A glutamate on a helix of the Impact N-terminal domain-containing protein is the most distinctive residue of this site, with the starting nanobody's CDR1 and CDR2 converging on it. Beside it, CDR3 covers a hydrophobic patch bordered by arginines. All structures here are models, and the effects on binding are computed estimates that no experiment has tested.

Target sequence: MFDKIISDRGSRYAVSGGPARSRDEAGELLAELRRNRRFAKATHNTWAAILSGEAVRDDDGEAGASQIILQMLERADLTDHVVIVTRWYGGKHLGGDRFRHVVAAVRHYLAGIGR

Starting nanobody sequence: EVQLVESGGGVVQPGGSLRLSCAASGFTISDYYVYWYRQAAGIERELIASISPRGLKDYVDSVKGRFTISRDNSENTMYLQMNSLRAEDTGLYYCARGFDPEEIEARPGSDDFKYWGQGTLVTVSS

Modelled complex:
């Protein structure tokens, strides 16, 4: 878990993740994240994983963002691992900068796990 | 310069087949996520298939079992084989390459993070 990694125009970002080998295990990891009320109330918990050679992703309302996460996992050769980018909307639109923050969040996570 | 050129569209009867091609230049097709999208009149572009650098393929449910994405790295070309075509498959078909993370970072304020081809028209009519 890497919290408070980005703040821009009131929006705040965190990045988290963990090992998962199936859609069910990925779902359990997302459910565990959401047991924390702050994350359950986040505007978006966007995520992706490569599980047993299958791409799995959910934008969770941040259109296009899960494709970016997935692409970065592919480049890092990170499989059987979920990465979640969490955003709390701050009341101002970020436009295309929202995607730059997704890239920055995933870079931070990968560096944090030695990748 | 990155360019994508679609071909192979045409008029076909329901149940028929078409093969679309997407010739890439300015990049190596196997280094990027590449996509097929389609757009029916009055509707937003719909992602229908993708292929990853390692060959990981993904499809929207409405085309699974009927459409196959592939690529030929020696020709730097992506394909979409479309079988069992239906009237609802009618539309303009685009290929696209996703931006890599460095390209996203270099374009502040932009919402368009793909390179697009011009489109090729597929008409399925009886």
């Amino acid at each position: 878990m890497f919290d408070k990694i980005i703040s821009d125009r009131g929006s705040r970002y965190a990045v988290s993740g963990g090992p998962a080998r199936s859609r069910d295990e990925a779902g359990e990891l997302l459910a565990e994240l959401r047991r924390n009320r702050r994350f359950a109330k986040a505007t978006h918990n966007t995520w992706a994983a490569i599980l047993s050679g299958e791409a799995v992703r959910d934008d969770d309302g941040e259109a296009g963002a899960s494709q970016i996460i997935l692409q970065m996992l592919e480049r890092a050769d990170l499989t059987d691992h979920v990465v979640i980018v969490t955003r709390w909307y701050g009341g101002k639109h970020l436009g295309g900068d929202r995607f730059r923050h997704v890239v920055a969040a995933v870079r931070h996570y990968l560096a944090g796990i030695g990748r | 310069e990155v360019q994508l050129v679609e071909s192979g569209g045409g008029v076909v009867q329901p149940g028929g087949s078409l093969r679309l091609s997407c010739a890439a230049s300015g990049f190596t097709i196997s280094d990027y996520y590449v996509y097929w999208y389609r757009q029916a009149a009055g509707i937003e572009r719909e992602l229908i298939a993708s292929i990853s650098p390692r060959g990981l393929k993904d499809y929207v449910d409405s085309v699974k079992g009927r459409f196959t994405i592939s690529r030929d790295n020696s020709e730097n070309t992506m394909y979409l084989q479309m079988n069992s075509l239906r009237a609802e498959d009618t539309g303009l078909y685009y290929c696209a390459r996703g931006f890599d993370p460095e390209e996203i970072e270099a374009r502040p304020g932009s919402d368009d993070f793909k390179y697009w081809g011009q489109g090729t028209l597929v008409t399925v009519s009886s």

Residues are numbered sequentially along each chain, without an antibody scheme, which makes that target glutamate Glu74.

## Variant 1: p.Ile104Trp

The CDR3 change p.Ile104Trp is predicted to diminish binding relative to the starting design. The binder's Ile104 sits on the hydrophobic patch, against target Ile68, Phe99, Arg100 and Val103. Tryptophan keeps most of this packing but loses Arg100, and the hydrogen bond from binder Lys114 to target Gln67 also goes. The indole may be too bulky for a spot that suits a compact, branched side chain.

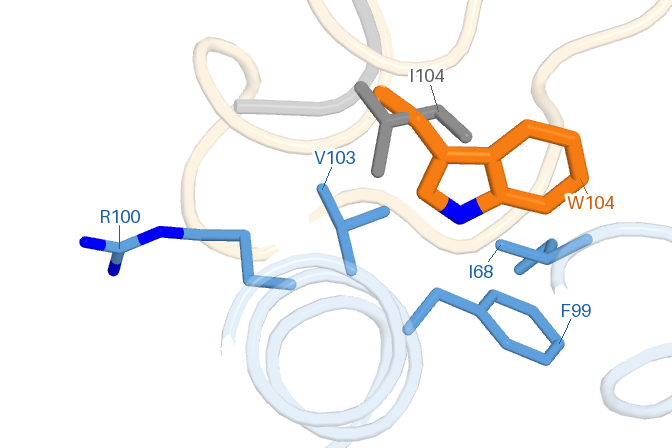
The change p.Ile104Trp, with the old side chain in gray, the new one in orange, and target Ile68, Phe99, Arg100 and Val103 in blue. The close-ups each come from a single predicted structure, whose polar contacts are dashed; some don't hold up in repeat predictions, and the text doesn't count them.

## Variant 2: p.Glu105Tyr

With p.Glu105Tyr in CDR3, predicted binding stays about level with the start. The glutamate rests on target Val103 and forms a salt bridge with Arg107, whereas tyrosine lies against Ile68 in a shifted pose. Binder Tyr35 gains a hydrogen bond to target Gln71, while binder Tyr33 slips off Leu70 and Glu74. Gains and losses appear to cancel, and the change is not kept.

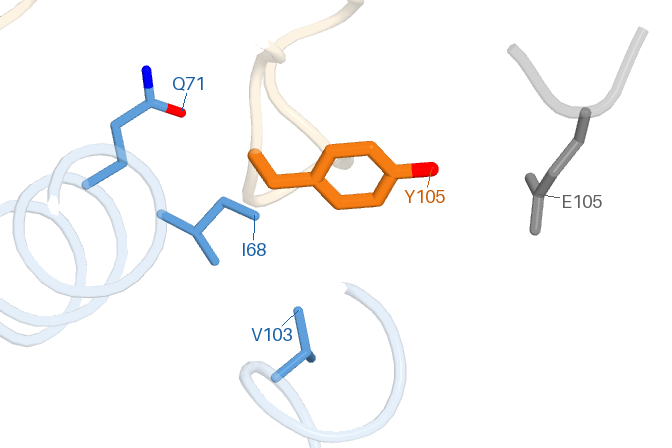
The change p.Glu105Tyr near target Ile68, Gln71 and Val103, with the old binder laid onto the new pose.

## Variant 3: p.Ser52Arg and p.Pro101Leu

A variant combining p.Ser52Arg in CDR2 with p.Pro101Leu in CDR3 is expected to be a far weaker binder than the start. Beforehand, binder Ser52 hydrogen-bonds to target Glu74, and binder Pro101 nestles against Met72, Arg75 and Val103. The variant cannot be placed reliably on the target, so its contacts are unknown. Both replacements are larger and could crowd the interface, but their effects cannot be separated here.

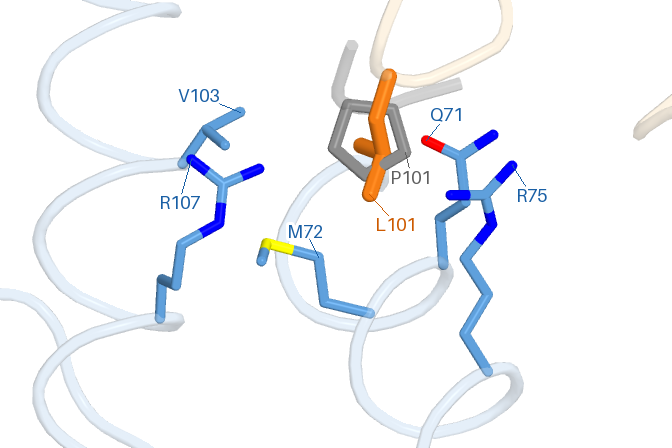
The change p.Pro101Leu with target Gln71, Met72, Arg75, Val103 and Arg107.

## Variant 4: p.Leu56Gln and p.Asp111Met

Together, p.Leu56Gln in CDR2 and p.Asp111Met in CDR3 are predicted to destabilize the complex greatly. In the starting binder, Leu56 covers target Ile50, Gly53, Glu54 and Ala55, while Asp111 pairs with target Arg98 and hydrogen-bonds to the Gly96 backbone. No trustworthy pose emerges for this variant. Making a hydrophobic contact polar and removing an arginine's charge partner are both plausible causes.

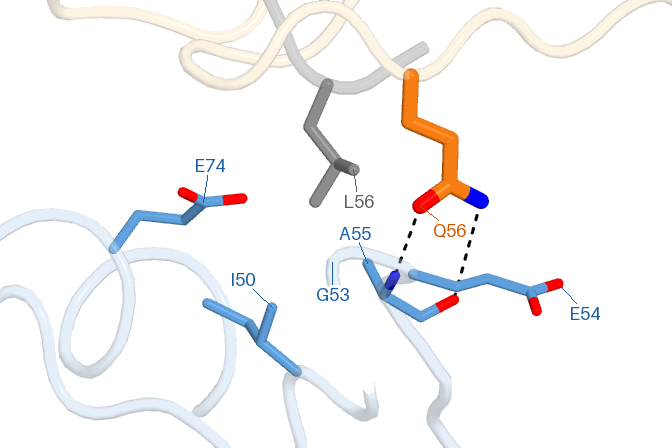
The change p.Leu56Gln with target Ile50, Gly53, Glu54, Ala55 and Glu74.

## Variant 5: p.Pro101Trp and p.Ile104Tyr

Introducing p.Pro101Trp and p.Ile104Tyr into CDR3 is predicted to diminish binding, so the start remains the best design so far. Tryptophan keeps the proline's contacts with target Met72 and Arg75 but loses Val103. Tyrosine gives up the isoleucine's contact with target Ile68 and adds hydrogen bonds to the backbone of Gly96, Phe99 and Arg100. These polar gains seem not to repay the lost hydrophobic fit, although either change could be responsible.

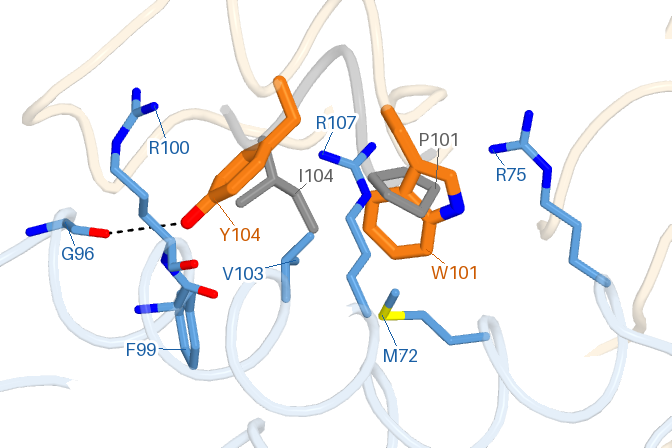
The changes p.Pro101Trp and p.Ile104Tyr among target Met72, Arg75, Gly96, Phe99, Arg100 and Val103.

## Variant 6: p.Tyr33Trp

The CDR1 change p.Tyr33Trp is predicted to boost binding greatly, and this variant becomes the best design so far. The tyrosine lies along the target helix, against Leu70, Gln71 and Glu74. Tryptophan preserves that packing and adds a hydrogen bond to Glu74, while the backbone of binder Arg54 loses its own bond to that residue.

The indole probably suits this spot because it offers both a broad face for the helix and an NH donor for the glutamate. As the only change, it can take the credit.

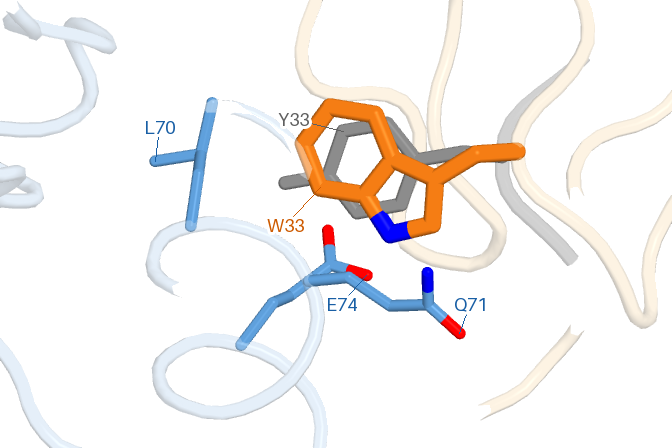
The change p.Tyr33Trp beside target Leu70, Gln71 and Glu74.

## Variant 7: p.Leu56Phe and p.Lys114Asp

Adding p.Leu56Phe in CDR2 and p.Lys114Asp in CDR3 to the Trp33 design is expected to give a weaker binder. Phenylalanine retains target Ile50 but trades Glu54 and Ala55 for Gly53. Aspartate loses the lysine's hydrogen bond to target Gln67 and finds no lasting partner.

Elsewhere, binder Trp33 and Ser52 lose their hydrogen bonds to target Glu74, and backbone bonding to target Gln71 passes from binder Phe99 to Asp31 and Trp33. The disturbance around Glu74 may explain the cost.

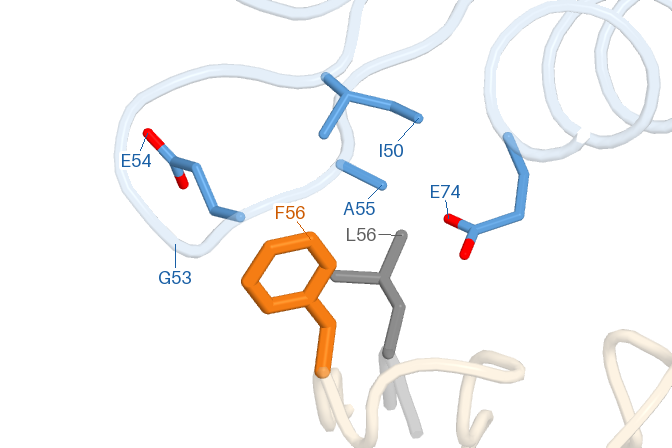
The change p.Leu56Phe with target Ile50, Gly53, Glu54, Ala55 and Glu74.

## Variant 8: p.Pro101Leu

On its own, p.Pro101Leu is predicted to destabilize the complex relative to the Trp33 design. Leucine still meets target Met72 and Arg75 but no longer Val103, and the neighboring binder residue Glu102 loses its salt bridge with Arg107. Proline restricts the backbone, so it may hold this part of CDR3 in a shape that serves both positions.

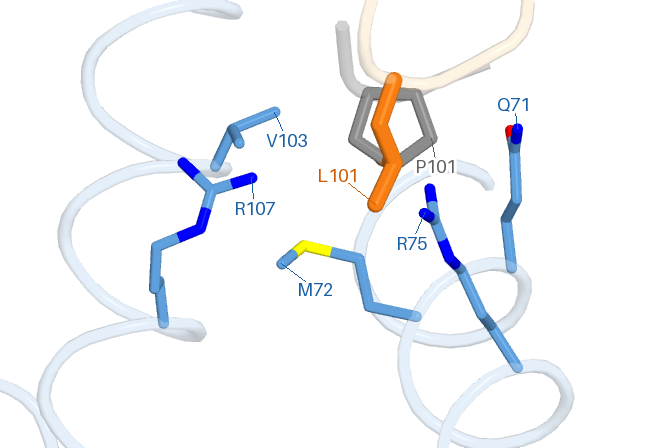
The change p.Pro101Leu beside target Gln71, Met72, Arg75, Val103 and Arg107.

## Variant 9: p.Pro53Lys and p.Glu102Asp

The pairing of p.Pro53Lys in CDR2 with p.Glu102Asp in CDR3 is predicted to diminish binding. Lysine, like the proline before it, only grazes target Glu74, and aspartate keeps the glutamate's salt bridges with target Arg75 and Arg107. The contacts do not explain this result.

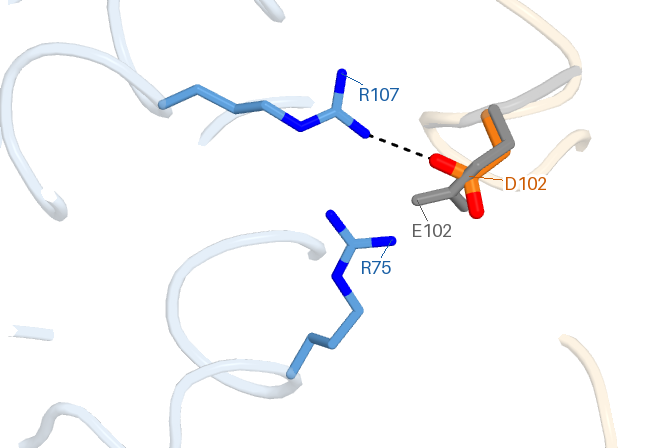
The change p.Glu102Asp with target Arg75 and Arg107.

## Variant 10: p.Pro101Phe and p.Glu102Gln

With p.Pro101Phe and p.Glu102Gln in CDR3, the nanobody is expected to be a weaker binder than the Trp33 design. Phenylalanine keeps the proline's partners and also reaches target Gln71. Glutamine, however, makes no persistent contact where the glutamate bridged target Arg75 and Arg107. Loss of the charge is a likely reason, though removing the proline may contribute too.

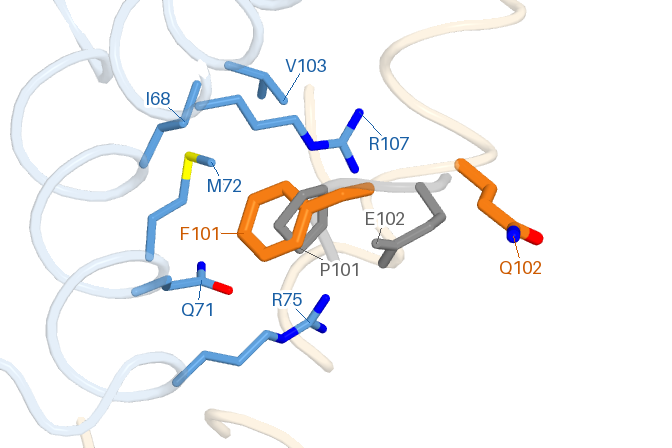
The changes p.Pro101Phe and p.Glu102Gln among target Gln71, Met72, Arg75, Val103 and Arg107.

## Variant 11: p.Pro108Ala and p.Lys114Gln

The CDR3 changes p.Pro108Ala and p.Lys114Gln are predicted to stabilize the complex, and both join Trp33 in the best design so far. Binder position 108 only brushes target Asp97 and Arg100, before and after. At position 114, the lysine's hydrogen bond to target Gln67 gives way to a marginal contact.

Binder Leu47 now leans on Gln67, and binder Phe113 moves from target Gly96 to Gly64. Neither new side chain accounts for the gain directly. The loop may settle differently, but which change matters is unresolved.

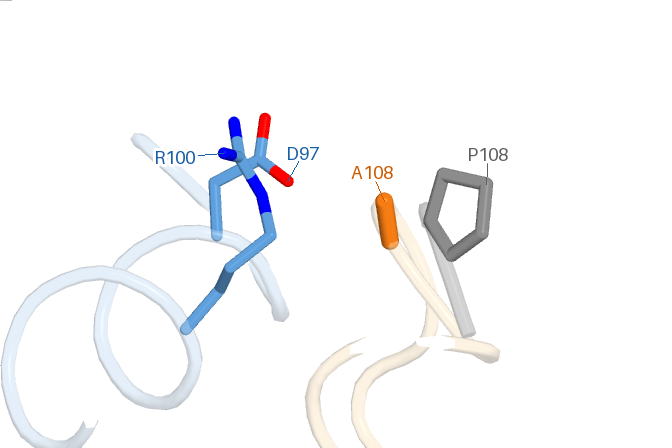
The change p.Pro108Ala near target Asp97 and Arg100.

## Variant 12: p.Leu56Phe and p.Gln114Asp

Applied to this new background, p.Leu56Phe and p.Gln114Asp are predicted to diminish binding sharply. Phenylalanine holds target Ile50 and Gly53 but loses Glu54 and Ala55, and aspartate lacks even the glutamine's faint contact with Gln67. Binder Trp33 loses its packing against target Glu74, Ser52 its hydrogen bond to that residue, and Leu47 its contact with Gln67.

As in variant 7, this combination unsettles the contacts around Glu74. The larger ring may displace its neighbors, but it never appears without Asp114, so it cannot be blamed alone.

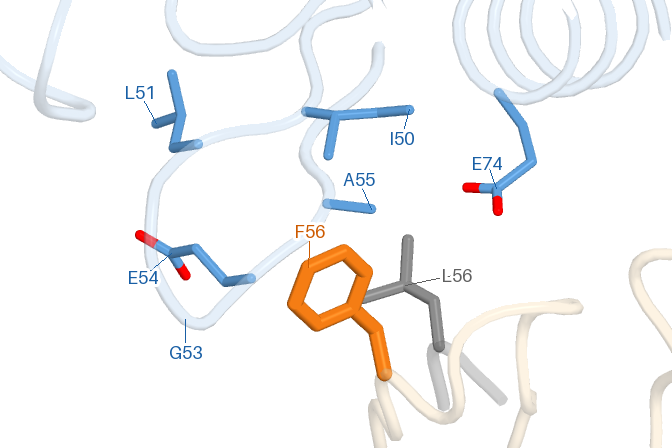
The change p.Leu56Phe with target Ile50, Leu51, Gly53, Glu54, Ala55 and Glu74.

## Variant 13: p.Tyr35Gln and p.Pro53His

A variant carrying p.Tyr35Gln in CDR1 and p.Pro53His in CDR2 is expected to be a much weaker binder than the best design so far. The tyrosine rests against target Gln67, which glutamine scarcely reaches, and the binder's framework residue Tyr37 loses its hydrogen bond there as well. Histidine remains as peripheral to target Glu74 as the proline, although nearby CDR2 contacts rearrange.

Reduced support for Gln67 is one plausible cause. Another is an altered CDR2 shape, since both variants that replace Pro53 fare worse.

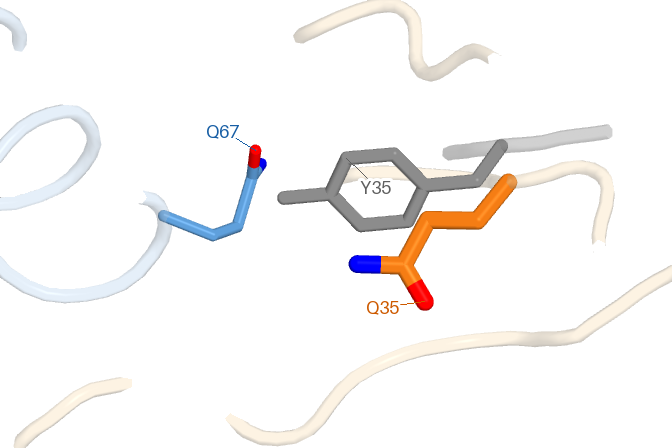
The change p.Tyr35Gln beside target Gln67.

## Variant 14: p.Gly98Leu and p.Asp100Thr

Combining p.Gly98Leu and p.Asp100Thr in CDR3 is predicted to boost binding, and both are carried forward. The glycine has no stable contact, whereas leucine fits against target Gln67, Ile68 and Gln71. Threonine, like the aspartate, only skims target Gln71 and Arg75. Binder Ile104 gains contact with target Arg100, Leu47 leaves Gln67, and binder Lys64 is no longer close to the like charge of target Arg23.

Filling vacant space against the helix is the most evident explanation, though no variant tests the leucine alone.

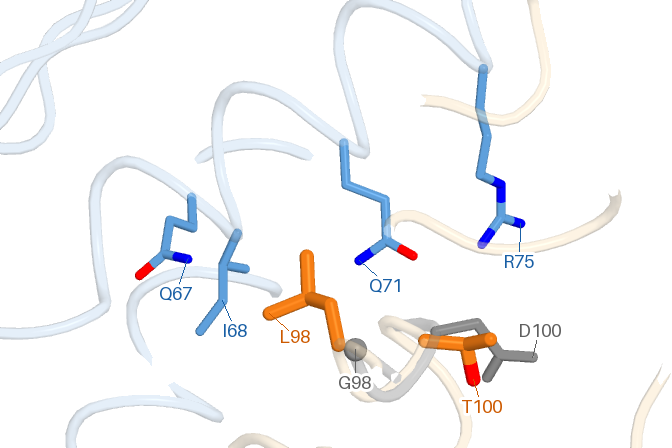
The changes p.Gly98Leu and p.Asp100Thr with target Gln67, Ile68, Gln71 and Arg75.

## Variant 15: p.Arg54Lys and p.Phe113Leu

The changes p.Arg54Lys in CDR2 and p.Phe113Leu in CDR3 are predicted to leave binding essentially unchanged, and neither is kept. Lysine preserves the arginine's salt bridge with target Asp77 and its hydrogen bond to the Glu74 backbone. It loses packing on Asp77 but bonds to Glu74 through its own backbone. Leucine retains the phenylalanine's contacts with target Gly64 and Phe99 and adds Ile68. Each replacement seems to do much the same job as the original.

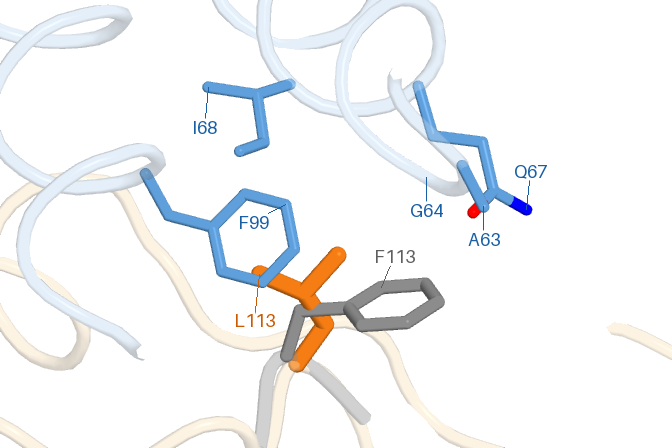
The change p.Phe113Leu among target Ala63, Gly64, Gln67, Ile68 and Phe99.

## Variant 16: p.Arg54Asn

With p.Arg54Asn, the complex is expected to be about as stable as with the best design so far, and the arginine stays. Asparagine gives up the salt bridge with target Asp77 but hydrogen-bonds to Glu74 through both its side chain and its backbone. A positive charge here therefore appears dispensable when polar contact with Glu74 remains.

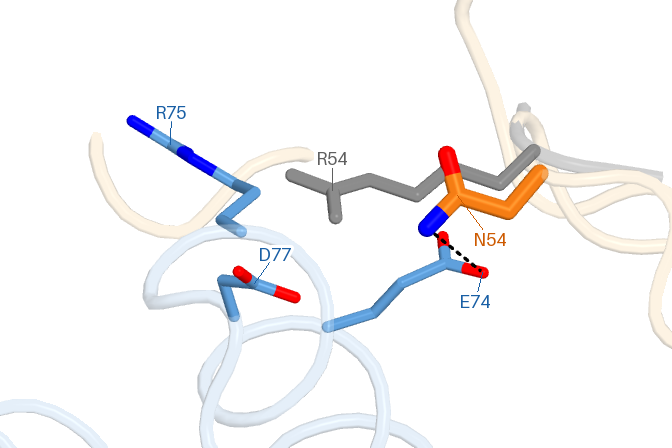
The change p.Arg54Asn with target Glu74, Arg75 and Asp77.

## The resulting design and what the target favors

The best design overall is variant 14, which carries p.Tyr33Trp, p.Gly98Leu, p.Asp100Thr, p.Pro108Ala and p.Lys114Gln. It is expected to be a far stronger binder than the start, and its interface is modeled with confidence.

Final sequence: EVQLVESGGGVVQPGGSLRLSCAASGFTISDYWVYWYRQAAGIERELIASISPRGLKDYVDSVKGRFTISRDNSENTMYLQMNSLRAEDTGLYYCARLFTPEEIEARAGSDDFQYWGQGTLVTVSS

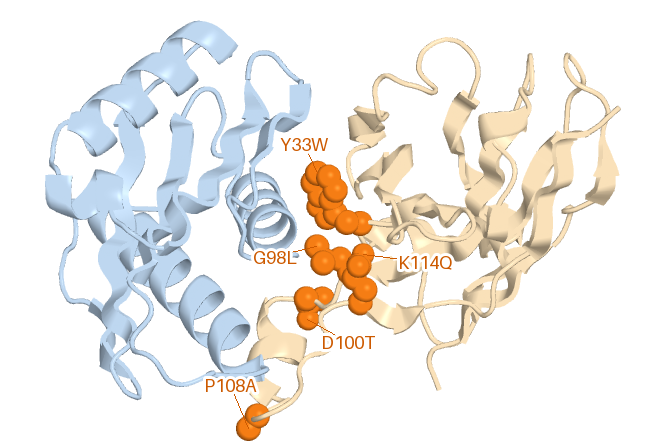
The whole final complex, with the target in pale blue, the binder in pale orange and the side chains that differ from the start as orange spheres.

The predictions favor a binder that both covers the target helix from Gln67 to Arg75 and supplies hydrogen bonds to Glu74. Tryptophan at binder position 33 has the clearest support, with a small donor, Ser52, sharing the glutamate. Binder Tyr35 and Tyr37 attend to Gln67, and Leu98, favored together with Thr100, fills space beside it. Ala108 and Gln114 are also favored as a pair, despite little direct contact.

On the hydrophobic surfaces, the models prefer compact binder residues: Pro101 against target Met72 and Val103, Ile104 against Ile68 and Phe99, and Leu56 against Ile50. Acidic side chains at binder positions 102 and 111 meet the bordering arginines, with Glu102 facing Arg75 and Arg107, and Asp111 facing Arg98. There is more latitude at binder positions 54, 105 and 113.

The predictions argue most directly against tryptophan at binder position 104 and leucine at 101. From paired changes, they also caution against neutralizing Glu102 or Asp111, replacing Tyr35, Ser52, Pro53 or Leu56, and combining Phe56 with Asp114, which disrupts the modeled contacts around target Glu74.